A nanobody against the Nitrosomonas HTH cro/C1-type domain-containing protein

Target sequence: MLTEYGRLIRESRLEIGETLMSMATHMKENLSYLSGIETGRIAADDLVITKTHKFFLLRGLNLDIDLMLRLAKKKNDTFKDSLLFKR

Starting nanobody, numbered sequentially along the chain: QVQLQESGGGLVQAGGSLRLSCAASGSVSRISSMGWYRQAPGKQRELVAVIYGGSIEYADSVKGRFTISRDNAKNTVYLQMDSLRPEDTAVYYCNAGLKNSPSSNYWGQGTQVTVSS

All structures and binding effects described here were computed, and none was measured.

Mutant 1 introduced Lys99→Asn, Asn100→Tyr and Asn105→Ser into CDR3 of the starting nanobody, the initial parent. The predicted effect on binding was strongly destabilizing. Lys99 had only grazed target Asp64, but Asn100 had hydrogen-bonded to target Asp64 and Arg70, and Asn105 to the backbone of target Asn62. The mutant could not be placed reliably, so disruption of these bonds was only a possible explanation. The parent was kept.

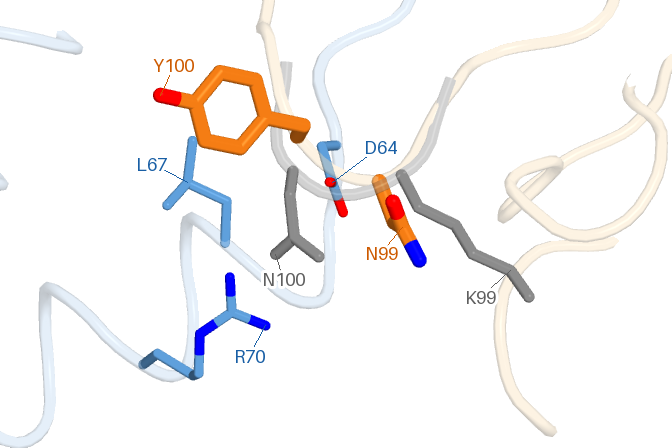
Asn100→Tyr and Lys99→Asn near target Asp64, Leu67 and Arg70, with old side chains in gray, new ones in orange and target residues in blue. Each close-up shows one of several predicted models, with close polar atoms joined by dashes; only those that persist from model to model count as bonds in the text.

Mutant 2, with Ser32→Tyr and Ser33→Arg in CDR1 and Tyr52→His in CDR2, was predicted to bind far more weakly than the parent and was dropped. Ser32 had brushed target Asp64, Ser33 had hydrogen-bonded to target Asn62, and Tyr52 had rested against target His53, Leu57 and Ile65. No dependable complex emerged. Arginine may have been too bulky for the serine's place, and histidine too polar for the tyrosine's.

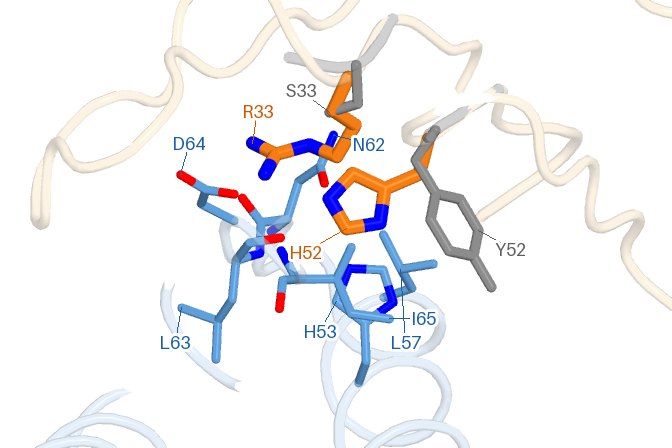
Tyr52→His and Ser33→Arg, overlaid on the parent's pose, near target His53, Leu57, Asn62 and Ile65.

With Gly53→Ser in CDR2 and Pro102→Phe in CDR3, the predicted affinity of mutant 3 rose. Gly53 had made no lasting contact, whereas the serine hydrogen-bonded to target Asp66. Phe102 kept the proline's contacts with target Leu8 and Leu67 and also reached Arg7, its ring plausibly covering more of this helical surface. Either replacement could have supplied the gain, and both passed into the new parent.

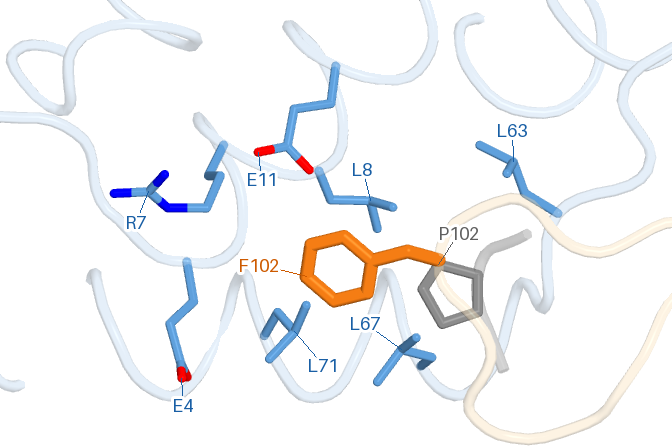
Pro102→Phe among target Arg7, Leu8, Glu11 and Leu67.

Mutant 4 combined Ser33→Asp, Ser101→Ala and Asn105→Phe, which presumably made it a far poorer binder than the parent. Ser101 had only skimmed target Leu67, but Ser33 and Asn105 had both hydrogen-bonded to target Asn62. A phenylalanine side chain cannot form such a bond, and aspartate brought a charge to the same loop. The mutant's position on the target was too uncertain to test these explanations, and it was discarded.

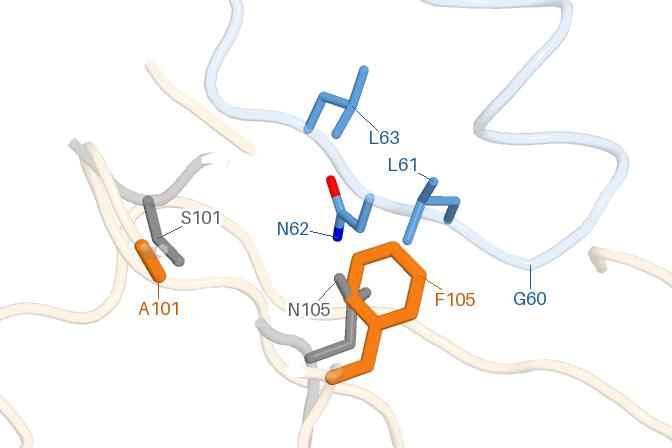
Asn105→Phe and Ser101→Ala, overlaid on the parent's pose, with target Gly60 to Leu63.

Mutant 5 carried Ser33→Phe, Phe102→Ile and Ser103→Phe, a set computed to destabilize binding severely. It removed both the hydroxyl that bonded to target Asn62 and the ring lying against target Arg7, Leu8 and Leu67. It also added bulk where Ser103 had lightly met target Ser12, Glu15, Leu61 and Leu63. No trustworthy binding geometry was found, and the parent stayed.

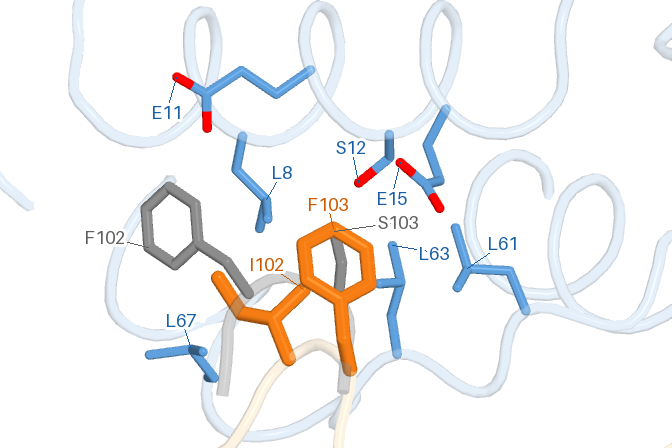
Phe102→Ile and Ser103→Phe near target Leu8, Glu11, Glu15 and Leu67.

Mutant 6, with Asn105→Gln alone, was modelled as binding more strongly than the parent and replaced it. The asparagine had engaged only target Asn62. Glutamine kept the hydrogen bond to that residue's backbone, added one to the backbone of target Gly60 and lay against Leu61. Its extra methylene probably let the amide reach further along the loop. Nearby, the binder's Phe102 gained contact with target Glu11.

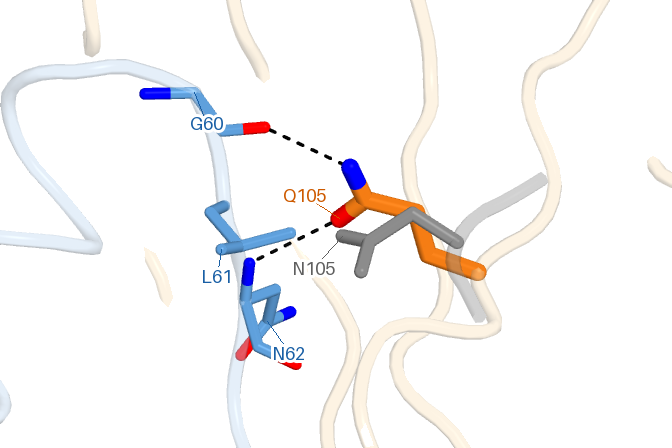
Asn105→Gln beside target Gly60, Leu61 and Asn62.

With Ser33→Phe, Phe102→Ile and Ser103→Tyr in mutant 7, the expected affinity fell sharply. In the parent, Ser33 bonded to target Asn62, Phe102 touched target Arg7, Leu8, Glu11 and Phe85, and Ser103 now bonded to target Glu15. The complex could not be modelled with confidence, and the mutant was set aside. The replacements shared with mutant 5, at positions 33 and 102, were natural suspects, although both mutants also put a ring at 103.

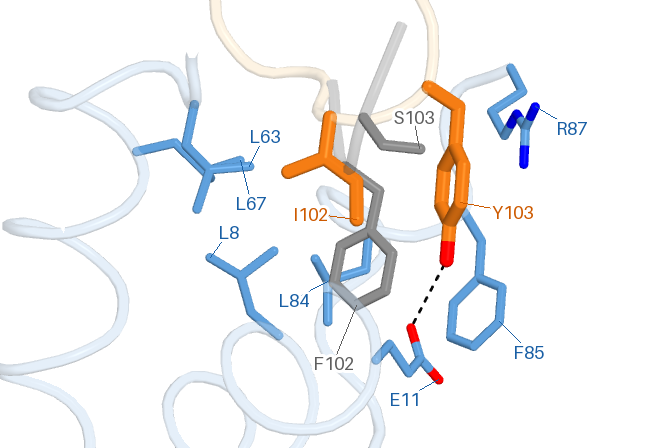
Phe102→Ile and Ser103→Tyr near target Leu8, Glu11, Leu67 and Phe85.

In mutant 8, Asn100→Arg was predicted to leave the binder inferior to the parent. The main chain at position 100 still hydrogen-bonded to target Asp64, but the bond to target Arg70 disappeared. An arginine side chain donates hydrogen bonds and is positively charged, which likely made it a poor partner for another arginine. Asn100 was retained.

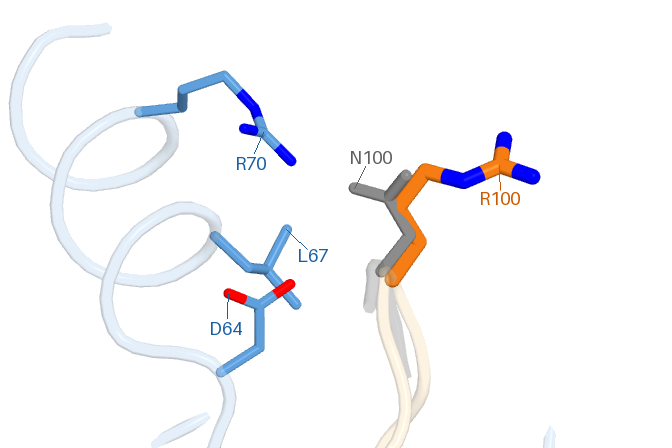
Asn100→Arg near target Asp64, Leu67 and Arg70.

Mutant 9 brought together Asn100→Asp, Phe102→Arg and Ser103→Trp, and the computed effect on binding was destabilizing. Asp100 formed a salt bridge with target Arg70 but sat close to the negative Asp64. Arg102 likewise paired with target Glu11 but approached the positive Arg7, so repulsion may have offset each attraction. Trp103 traded the serine's bond to target Glu15 for one to Ser12 and lay across Glu11, Ser12, Glu15 and Leu61. None of these replacements was kept.

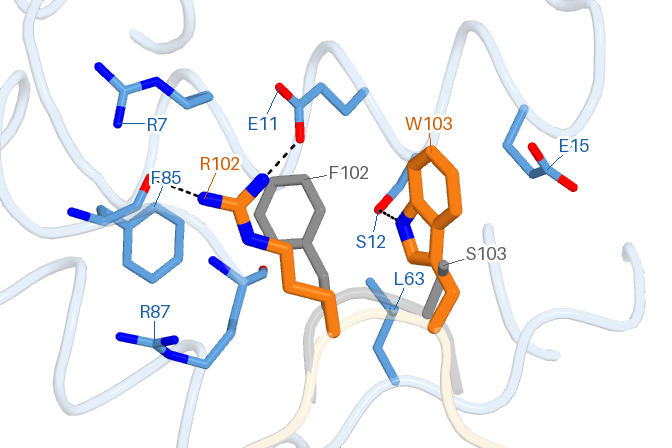
Phe102→Arg and Ser103→Trp near target Arg7, Glu11, Ser12 and Glu15.

Mutant 10, with Ser32→Asn, Tyr52→Asn and Phe102→Leu, was weaker than the parent in predicted binding and was not adopted. Asn32 met target Asp64 more fully, and the binder's Leu47 reached target Leu57. However, Asn52 lost target His53 and scarcely reached Ile65, while Leu102 kept only target Leu8. The bond from Ser53 to target Asp66 also vanished. Giving up both aromatic rings probably cost more than the new contacts returned.

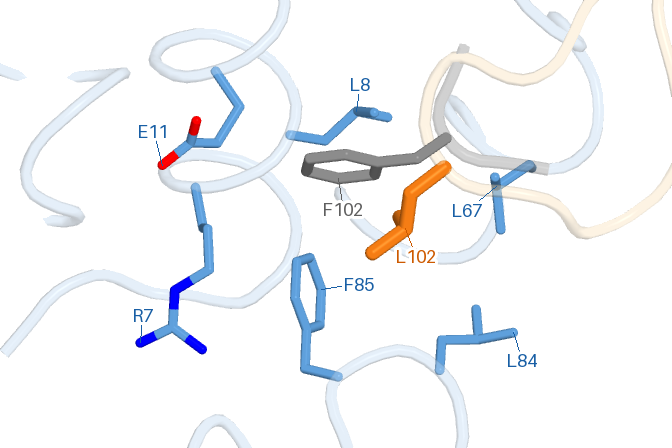
Phe102→Leu near target Arg7, Leu8, Glu11 and Phe85.

With Val50→Leu and Ser53→Asn in CDR2, the modelled affinity of mutant 11 fell. Leu50 kept the valine's contact with target Leu57 and extended to Asn62, while Asn53 still hydrogen-bonded to target Asp66. These contacts did not explain the decline, and the parent was unchanged.

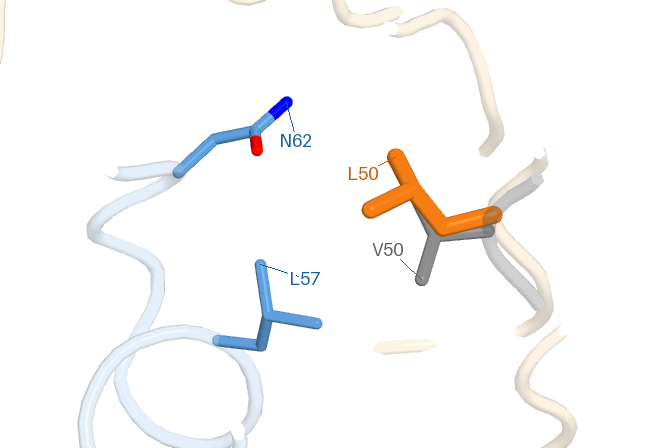
Val50→Leu beside target Leu57 and Asn62.

Mutant 12 combined Ser29→Gly in CDR1 with Tyr52→Phe and Ser103→Gly, which presumably made it a better binder than the parent. Position 29 had no persistent contact before or after. Phe52 kept target His53 and Ile65 and regained Leu57, suggesting that this largely nonpolar patch needed no hydroxyl on the ring. Gly103 gave up the bond to target Glu15 and only brushed Leu61 and Leu63. The individual effects were not separated, and all three replacements entered the new parent.

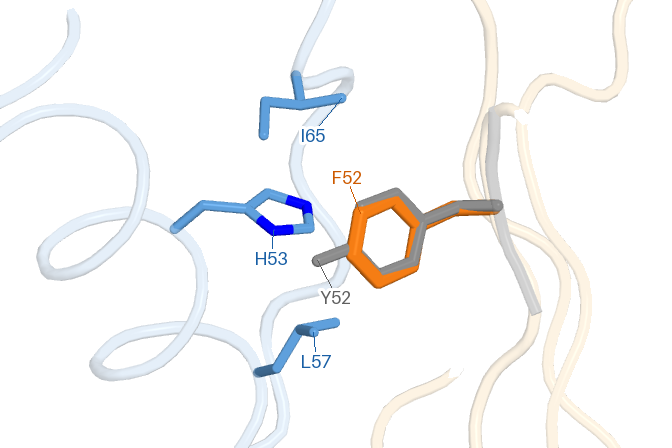
Tyr52→Phe against target His53, Leu57 and Ile65.

Mutant 13 carried Glu57→Asp in CDR2 with Ala96→Trp and Phe102→Tyr in CDR3, and these were predicted to be strongly destabilizing for binding. Glu57 had formed a salt bridge with target Lys54 and touched Leu57, Ala96 had grazed target Asn62, and Phe102 had covered target Arg7, Leu8 and Glu11. A shorter acid, a crowding tryptophan or an added hydroxyl could each have interfered, but the model gave no reliable arrangement to inspect. The parent was retained.

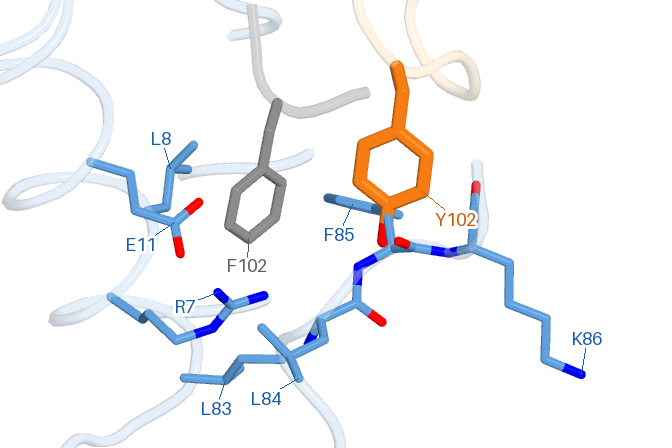
Phe102→Tyr, overlaid on the parent's pose, near target Arg7, Leu8, Glu11 and Phe85.

Mutant 14, with Ser53→Gly, Glu57→Asp and Leu98→Val, was computed to bind much more weakly than the parent and was dropped. Glycine removed the hydroxyl that bonded to target Asp66, while Leu98 had made only slight contact with target Asp64. The placement was again unresolved. As in mutant 13, aspartate may have been too short to pair well with target Lys54, though it was never tested alone.

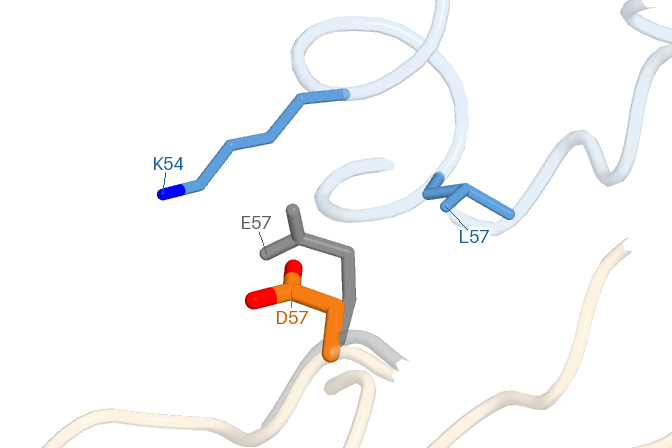
Glu57→Asp, overlaid on the parent's pose, near target Lys54 and Leu57.

With Leu98→Ile, Ser101→Thr and Ser104→Leu in CDR3, the predicted affinity of mutant 15 rose, and it became the parent. Like the residues they replaced, Ile98 and Thr101 only grazed target Asp64 and Leu67, respectively, and Leu104 made no regular contact. The contacts therefore left the gain unexplained. The β-branched isoleucine and threonine might have steadied the loop.

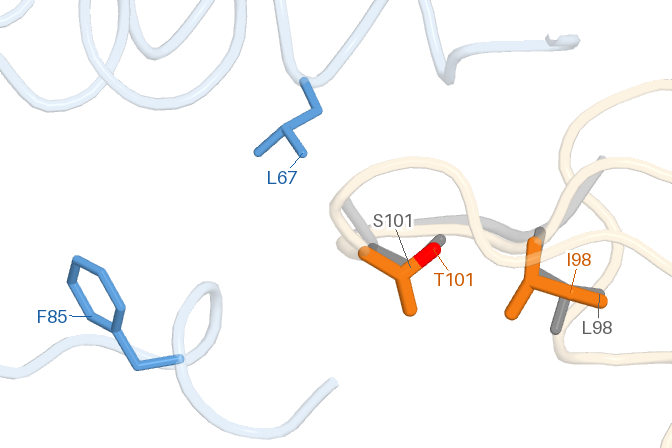
Ser101→Thr and Leu98→Ile, with target Leu67 and Phe85.

Mutant 16 combined Val50→Thr, Gly97→Asn and Asn100→Gln, which were expected to make it an inferior binder to the parent. Thr50 still touched target Leu57. Asn97 bonded to the backbone of target Asn62 and Leu63, where glycine had made little contact. Gln100 kept the asparagine's bonds, added another to target Asp64 and reached Leu67. Elsewhere, Ser32 lost target Asp64, and Phe102 exchanged target Glu11 for Leu67. These shifts, or a polar threonine against leucine, may have outweighed the added bonds. The parent was kept.

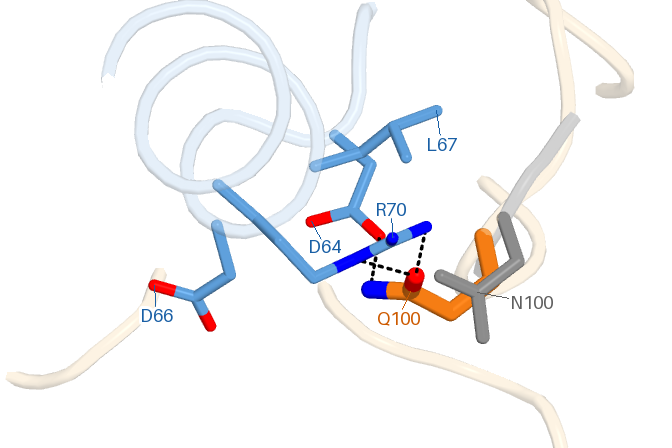
Asn100→Gln near target Asp64, Asp66, Leu67 and Arg70.

The best design overall was mutant 15, which had a confidently modelled interface and was predicted to bind far better than the starting nanobody. It carried Ser29→Gly, Tyr52→Phe, Gly53→Ser, Leu98→Ile, Ser101→Thr, Pro102→Phe, Ser103→Gly, Ser104→Leu and Asn105→Gln.

Final sequence: QVQLQESGGGLVQAGGSLRLSCAASGSVGRISSMGWYRQAPGKQRELVAVIFSGSIEYADSVKGRFTISRDNAKNTVYLQMDSLRPEDTAVYYCNAGIKNTFGLQYWGQGTQVTVSS

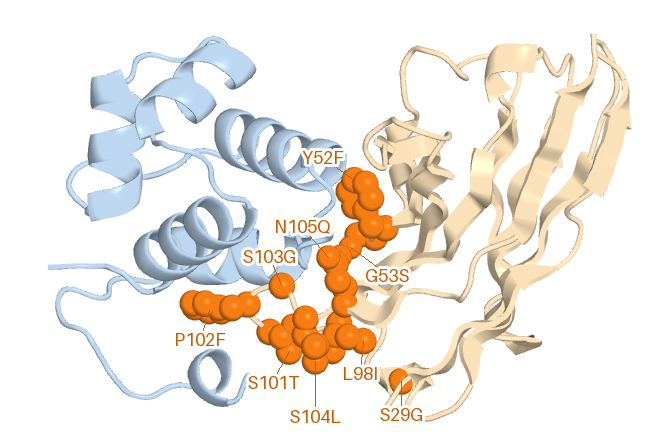
The final complex, with the target in pale blue, the binder in pale orange and side chains that differ from the start as orange spheres.

The predictions favored neutral hydrogen-bonding side chains around the target's Gly60–Asp64 loop. The binder's Ser33 and Asn95 bonded to Asn62, Gln105 to the backbone of Gly60 and Asn62, and Asn100 to Asp64 and the neighboring helix's Arg70. Gln105 was the only gain traced to a single replacement.

On the target's helices, the predictions favored phenylalanine at binder position 102, against Arg7, Leu8 and Glu11, and at 52, against His53 and Ile65. The binder's Val50 and framework Leu47 supplied nonpolar contact with target Leu57 and Leu58, and framework Tyr37 bonded to the backbone of Leu57. Ser53 suited target Asp66, and Glu57 suited target Lys54.

The predictions disfavored arginine at binder position 100. With less certainty, because the replacements came in groups, they also disfavored bulk or charge at 33, loss of the rings at 52 and 102, a shorter acid at 57, aromatic residues at 103, and new charges where the target presented both signs close together.